Interviewer: A phenylalanine sits on a loop of this CUB domain from human cubilin, and an antibody Fv gathers several side chains around it.

The target sequence is: CGGHILTSSFDTVSSPRFPANYPNNQNCSWIIQAQPPLNHITLSFTHFELERSTTCARDFVEILDGGHEDAPLRGRYCGTDMPHPITSFSSALTLRFVSDSSISAGGFHTTVTAS

The starting Fv is: VH: QVQLQQSGADLVRPGASVKLSCTASGFTFTNDDIHWVKQRPEQGLEWIGRIFPGYGLTKYAPKFQDKATLTADTSSNTAYLQLSSLTSEDTAVYYCGRIGGTGSWGQGTTLTVSS VL: DIVMTQSQKLMSTSVGDRVSITCKASQIVNDLLAWYQQKPGQSPKPLIYLASYRLTGVPDRFTGSGSGTDFTLTINNVQSDDLADYFCLQVFGSASTFGAGTKLELK

Predicted structure:
Amino acid sequence: CGGHILTSSFDTVSSPRFPANYPNNQNCSWIIQAQPPLNHITLSFTHFELERSTTCARDFVEILDGGHEDAPLRGRYCGTDMPHPITSFSSALTLRFVSDSSISAGGFHTTVTAS
Amino acid sequence: QVQLQQSGADLVRPGASVKLSCTASGFTFTNDDIHWVKQRPEQGLEWIGRIFPGYGLTKYAPKFQDKATLTADTSSNTAYLQLSSLTSEDTAVYYCGRIGGTGSWGQGTTLTVSS
Amino acid sequence: DIVMTQSQKLMSTSVGDRVSITCKASQIVNDLLAWYQQKPGQSPKPLIYLASYRLTGVPDRFTGSGSGTDFTLTINNVQSDDLADYFCLQVFGSASTFGAGTKLELK
């Protein structure tokens, strides 16, 4: 799971096995790069259901602004509160999905648009 | 620690070309944009363009499309700004940098174009 | 190109004052705006991105606000170390553009 995505218009990203429940012990990272002449990536979630935990310490989606390892955090999400659309400041976003050893849920599905 | 080390000051004649360098360390060079910016004395900052070294993808400001060429060498973690058909208007300090939440900039390269 | 206008070219202030530096975009740029500080002989230093997010190490007395076309960098309790040029940058358009800058100096 994970990888590099070069987006020229539209793509999608979802949790493993979506629309089935996601597996335990996942650590997926997608680096999503806008292809020039496009400048930004927008994520718009259409489904979001992860195990809820305090500070999202167990199962989470984490969105970073950029494709590099020190990219700043835009948000960290769990539970059922769907993230609002997120547009990168840089030309890329990183979407990271982590699940722990127990309790899974319906996962996530997001559209990816370049602009 | 993140560093962007730029090449030293250069004195060139009108009509020539020059290639300015920017060597990166402390981050994954292939996963972030490198931006180039021009600053003339008592002038503001002008964005020249950016390169994403991982894919070699470039974007230029319209003013610089026929003046500047951005390249990168991933084996040496070095980005380059080539300026062609130099005139006195090209006399400036040139910066390379990362923008966004983890922004860092090189020390600048002074280019003097003089007959 | 999107024109970024900083109408105050020079602002005079005193240590301890509160100052506000404005930046107006010729088109809507949402929150895709950054603020930079530059001291004489130095490279630009990023302060704020996404209109309001401070970079690590930037003092809390620097705050960014605004969205769309009208943006403000506010410096509370100005220190002598804050005397510098301040530039806004939009990254919404096909080409990024800077404002012309606002110089903050001591009265």

How do they meet?

Designer: Cubilin's Phe89 lies against heavy-chain (HC) Ile99 and light-chain (LC) Leu32, Ala34, Tyr49, Leu50 and Val91. Numbering is sequential along each chain, and residues without a chain label are cubilin's. All structures and binding outcomes here are computed, with none tested experimentally.

Interviewer: Does HC Y55Q with LC L32H raise, lower or preserve binding?

Designer: It sharply lowers predicted binding. HC Tyr55 normally rests against Leu6 and Gln33, and LC Leu32 against His40 and Phe89. Polar replacements may weaken both patches, but the variant has no reliable pose to inspect.

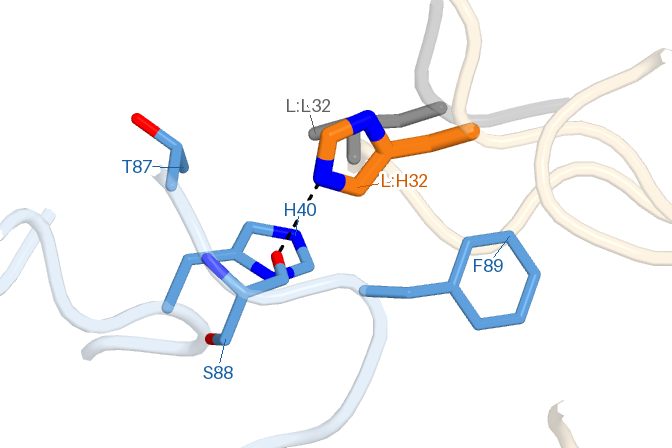
LC L32H beside His40 and Phe89, with the old side chain gray, the new one orange and target residues blue. Throughout, dashed lines are the polar contacts of just the one model drawn; the discussion ignores those that don't recur across predictions.

Interviewer: What do HC G101K and LC G93S do to binding?

Designer: They are predicted to impair it severely, leaving the docking uncertain. HC Gly101 grazes Pro72, and the LC Gly93 backbone hydrogen-bonds to Asn39. Either spot may need glycine's small size or flexibility.

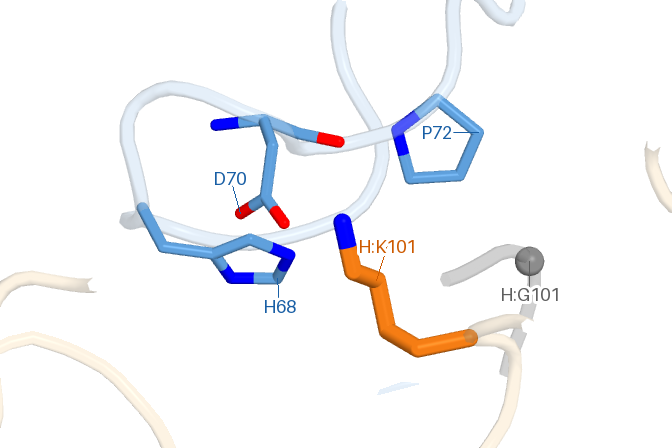
HC G101K laid onto the earlier pose, near His68, Asp70 and Pro72.

Interviewer: Any penalty or bonus from HC F27I with HC I99L?

Designer: Essentially neither is predicted, so the start remains the running best. HC Ile27 gains glancing contact with Glu69 and Asp70, while HC Leu99 loosens against Phe89. The hydrogen bond from HC Thr102 to His68 also disappears, suggesting it is dispensable.

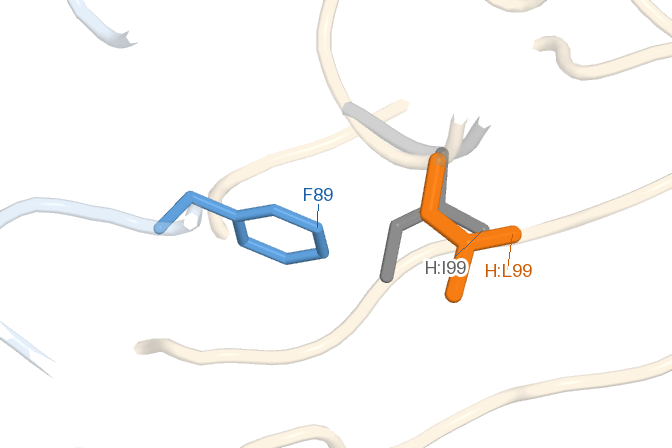
HC I99L beside Phe89.

Interviewer: Would LC L33W with LC V91W make binding worse or better?

Designer: Far worse, in the model, and no convincing pose emerges. LC Leu33 only skims Phe89, but LC Val91 fits against both His40 and Phe89, its backbone hydrogen-bonding to His40. Two tryptophans probably crowd that corner.

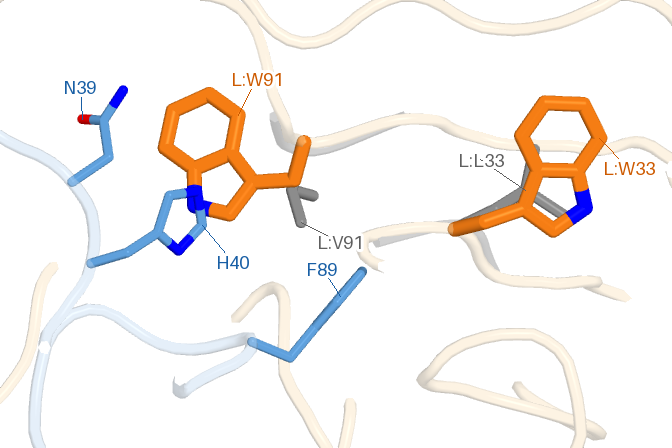
LC V91W and L33W near Asn39, His40 and Phe89.

Interviewer: Is HC L57Y with LC Y49G an upgrade or a downgrade?

Designer: A large predicted downgrade. HC Tyr57 keeps Pro36 but trades Leu6 for Pro37, while glycine removes the LC ring that covers Pro72 and Phe89. The pose shifts, and HC Arg50 loses its bond to the Leu38 backbone. The missing ring is a plausible cause, though either mutation could contribute.

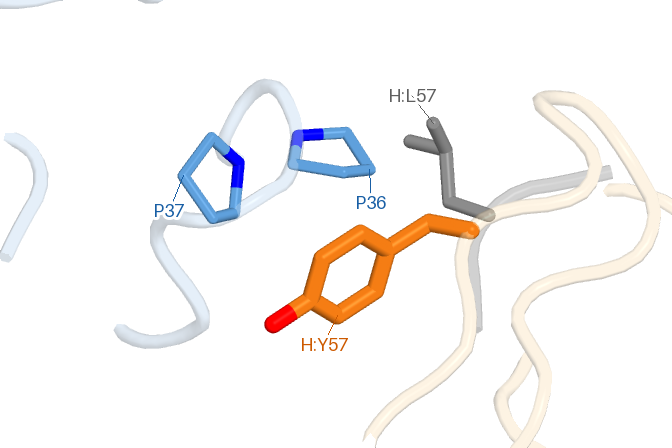
HC L57Y near Pro36 and Pro37, with the old binder laid onto the new pose.

Interviewer: Following HC T28L and LC V91L, how does the binder compare with the running best?

Designer: It is expected to bind much worse, and its placement is unclear. Leucine lacks the hydroxyl that HC Thr28 can offer its hydrogen-bond partner, Glu69. At LC 91, even one extra carbon may fit poorly against His40 and Phe89.

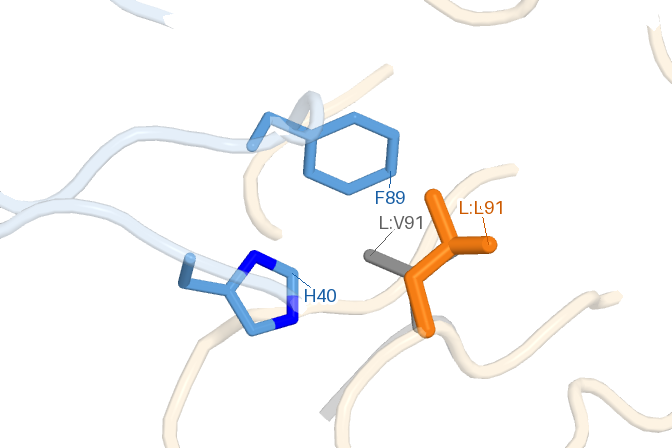
LC V91L beside His40 and Phe89.

Interviewer: Do HC T102K and LC A95P raise, lower or preserve binding?

Designer: They greatly lower computed binding. HC Lys102 still touches Asp70 but drops the His68 bond, a loss tolerated earlier. LC 95 makes no lasting contact either way. The contacts don't explain this one, though proline could strain the loop.

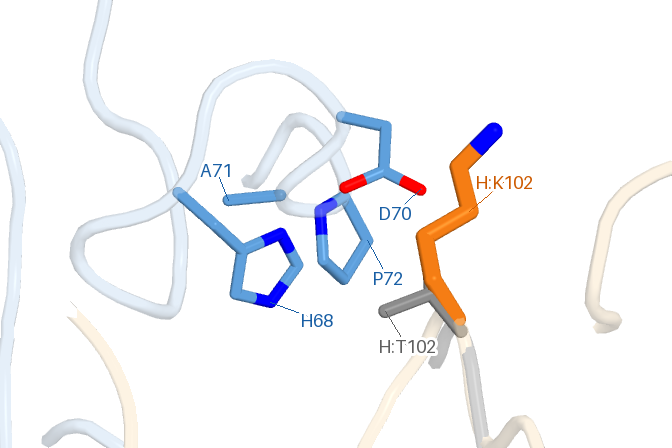
HC T102K near His68, Asp70 and Pro72.

Interviewer: Explain what HC D33R with HC T102S does.

Designer: It badly impairs predicted binding, with no dependable pose. HC Asp33 hydrogen-bonds to Ser91, and a long, oppositely charged arginine may not fit there. Serine keeps a hydroxyl for His68 and looks milder, but the effects aren't separated.

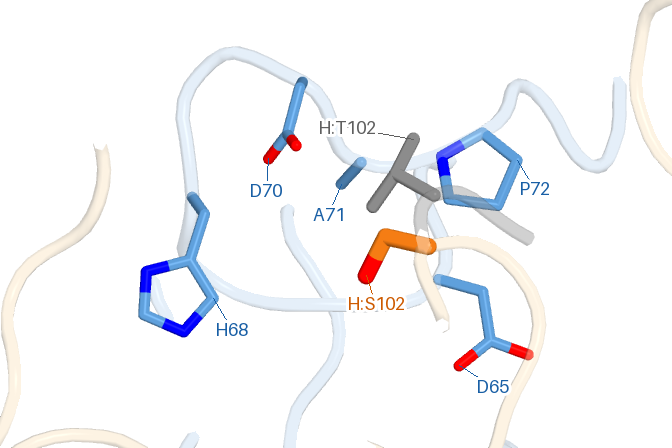
HC T102S near Asp65, His68 and Asp70.

Interviewer: Any penalty or bonus from LC L33F with LC V91F?

Designer: A heavy predicted penalty, and the docking is unresolved. Like the tryptophans, these rings probably overfill the space by His40 and Phe89. Every enlargement of LC Val91 so far fares badly, though always alongside another mutation.

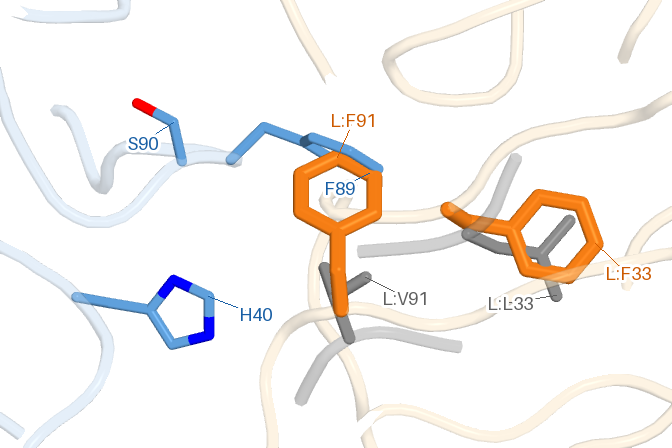
LC V91F and L33F laid onto the earlier pose, near His40, Phe89 and Ser90.

Interviewer: Would HC G54H with LC F92I make binding worse or better?

Designer: Better, by prediction, and this becomes the running best. HC His54 reaches His4, where glycine offers no steady contact, while LC Ile92 only brushes Asn39 and His40. HC Asn31 also gains a hydrogen bond to His4 and contact with Ile31, and HC Lys59 bonds to the Pro37 backbone. The wider footprint may explain the gain.

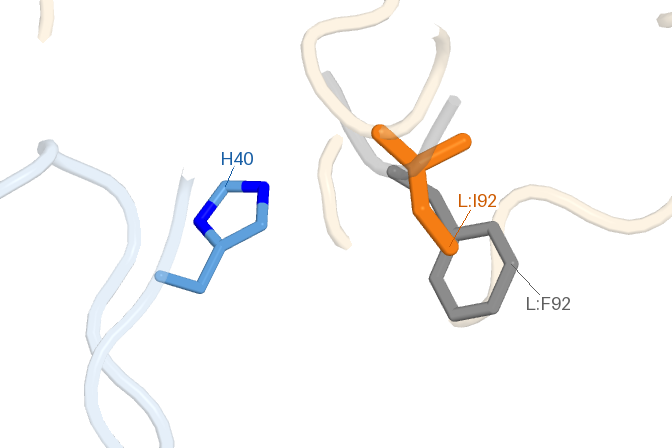
LC F92I beside His40.

Interviewer: Should HC G101V with LC S94A count as an upgrade or a downgrade?

Designer: A downgrade in modelled binding. HC Val101 leans on Pro72 and LC Ala94 grazes Asn39, but hydrogen bonds vanish between the HC Asn31 and Gly67 backbones and between HC Thr102 and His68. Valine may nudge its neighbors out of place.

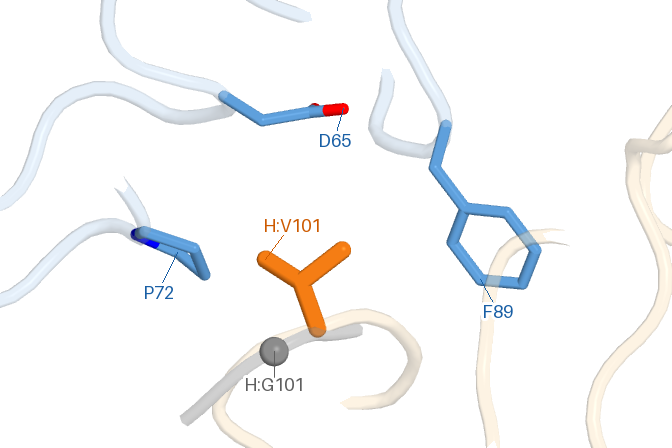
HC G101V near Asp65, Pro72 and Phe89.

Interviewer: After HC G100H and LC S94A, how does the binder compare?

Designer: It is predicted to bind better, and both mutations carry forward. Where glycine just skims Phe89, HC His100 nestles against Asp65, Pro72 and Phe89, hydrogen-bonding to both the side chain and backbone of Asp65. A polar ring seems well suited to this partly acidic, partly hydrophobic patch. LC Ala94 makes no steady contact, although its contribution isn't isolated.

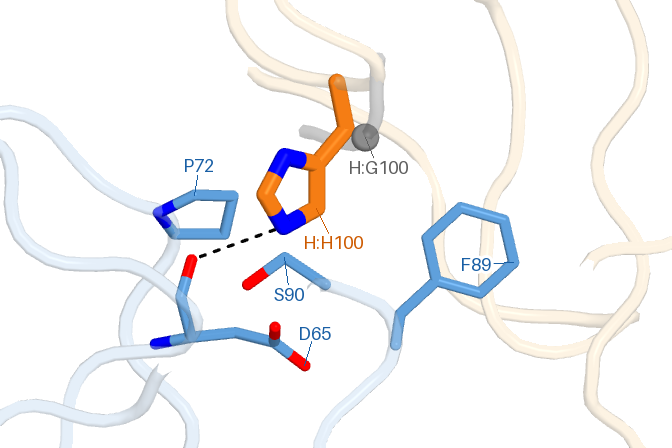
HC G100H among Asp65, Pro72 and Phe89.

Interviewer: Does HC D33G with HC K59R raise, lower or preserve binding?

Designer: It lowers expected binding steeply, with no trustworthy pose. Glycine removes the carboxylate that bonds to Ser91, and arginine may not reproduce the bonds from HC Lys59 to Asn39 and the Pro37 backbone.

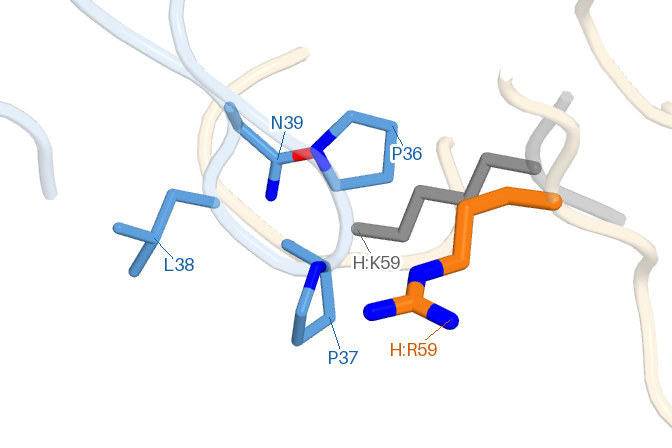
HC K59R laid onto the earlier pose, near Pro36, Pro37 and Asn39.

Interviewer: What do HC L57D and HC K59V do?

Designer: They enhance predicted binding, giving a new running best. HC Asp57 exchanges contact with Leu6 for a hydrogen bond to Gln33, still touching Pro36. HC Val59 gives up lysine's bonds and settles against Pro36, a reasonable nonpolar match. Nearby, HC Phe52 gains contact with Ala92 and HC Tyr55 bonds to the Leu6 backbone.

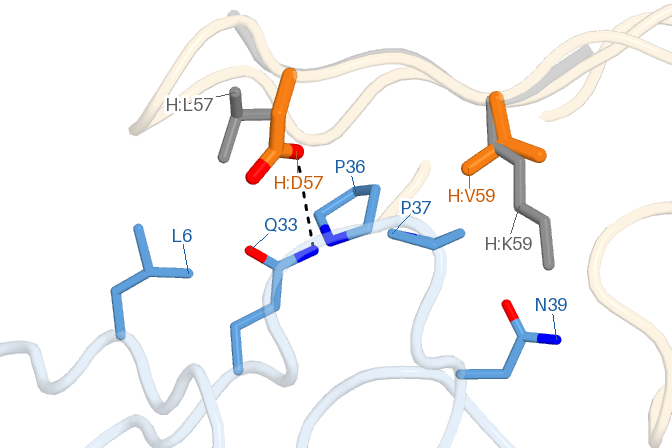
HC L57D and K59V near Leu6, Gln33 and Pro36.

Interviewer: Any penalty or bonus from HC R50E with LC L32F?

Designer: A large computed penalty. HC Arg50 hydrogen-bonds to Asn39, Ser91 and the Leu38 backbone, and glutamate holds none of them. LC Phe32 keeps His40 and Phe89 and adds Thr87, but the light chain's gains apparently cannot replace that network.

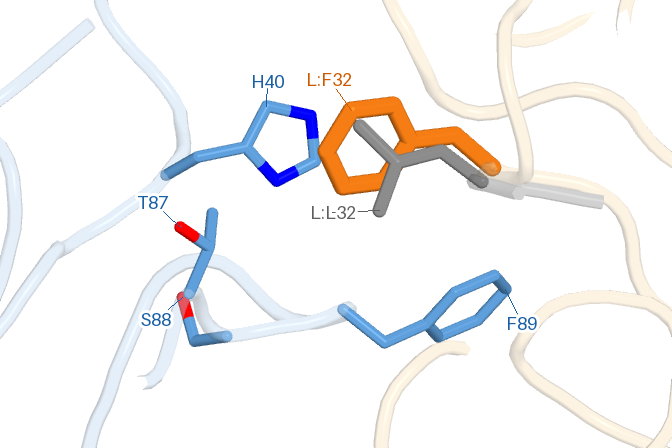
LC L32F near His40, Thr87 and Phe89.

Interviewer: Would HC D57L with LC A94S be worse or better?

Designer: Neither, as far as the prediction goes, so the running best stands. HC Leu57 regains Leu6 in place of the Gln33 bond, LC Ser94 meets Pro37, and HC His100 loses one bond to Asp65. Both reverted positions seem tolerant of these swaps, unless their effects cancel.

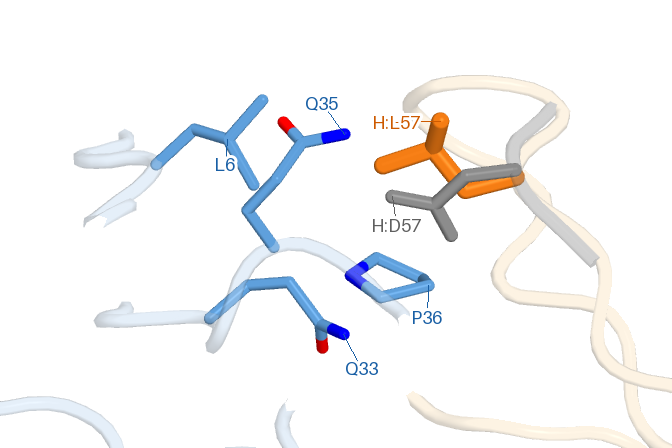
HC D57L near Leu6, Gln33 and Pro36.

Interviewer: Is HC D32Y with LC L32H an upgrade or a downgrade?

Designer: A severe predicted downgrade, without a settled pose. HC Asp32 tucks against Gly66 and hydrogen-bonds to His68 and the Gly67 backbone, where tyrosine is probably too large. Histidine at LC 32 may again be a poor substitute for leucine against Phe89.

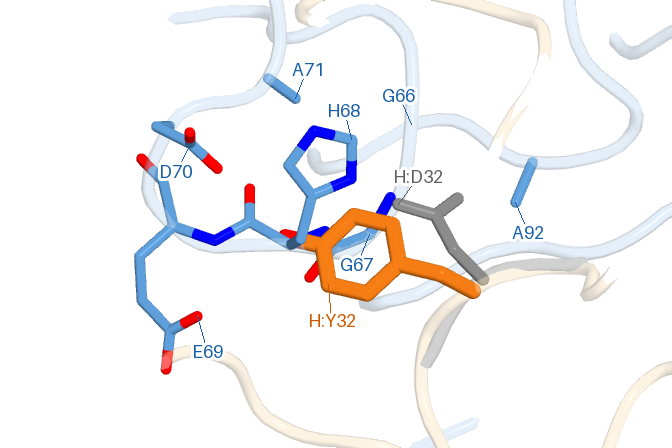
HC D32Y laid onto the earlier pose, near Gly66, Gly67 and His68.

Interviewer: Which design is best overall?

Designer: The one carrying HC G54H, L57D, K59V and G100H with LC F92I and S94A. It is predicted to bind far better than the start, with a confidently modelled interface.

Its sequence is: VH: QVQLQQSGADLVRPGASVKLSCTASGFTFTNDDIHWVKQRPEQGLEWIGRIFPHYGDTVYAPKFQDKATLTADTSSNTAYLQLSSLTSEDTAVYYCGRIHGTGSWGQGTTLTVSS VL: DIVMTQSQKLMSTSVGDRVSITCKASQIVNDLLAWYQQKPGQSPKPLIYLASYRLTGVPDRFTGSGSGTDFTLTINNVQSDDLADYFCLQVIGAASTFGAGTKLELK

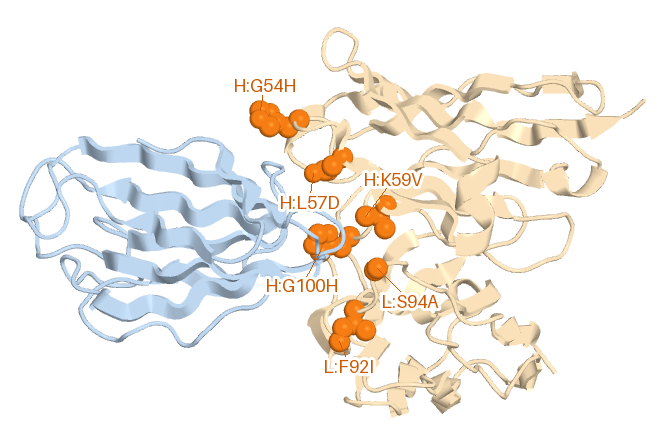
The final complex, with cubilin pale blue, the binder pale orange and side chains that differ from the start as orange spheres.

Interviewer: What does this target want from a binder?

Designer: The predictions favor a snug hydrophobic enclosure for Phe89: aliphatic HC Ile99, LC Leu32 and LC Leu50, aromatic LC Tyr49, and compact LC Ala34 and LC Val91. At its edge, HC His100 links that packing to Asp65.

Around this core, they favor polar partners: HC Arg50 for Asn39 and Ser91, HC Asp33 for Ser91, HC Asp32 for His68, HC Thr28 for Glu69, and HC Arg98 in a salt bridge with Asp70. Rings at HC 52, 54 and 55 cover the patch around His4, Leu6 and Gln33, while HC Val59 and either aspartate or leucine at HC 57 meet Pro36.

Because the mutations come in pairs, individual blame is an inference. Still, the predictions argue against enlarging LC 33 and 91, putting histidine at LC 32, removing the ring at LC 49 or HC 55, replacing HC Gly101, or giving up the charged side chains at HC 32, 33 and 50.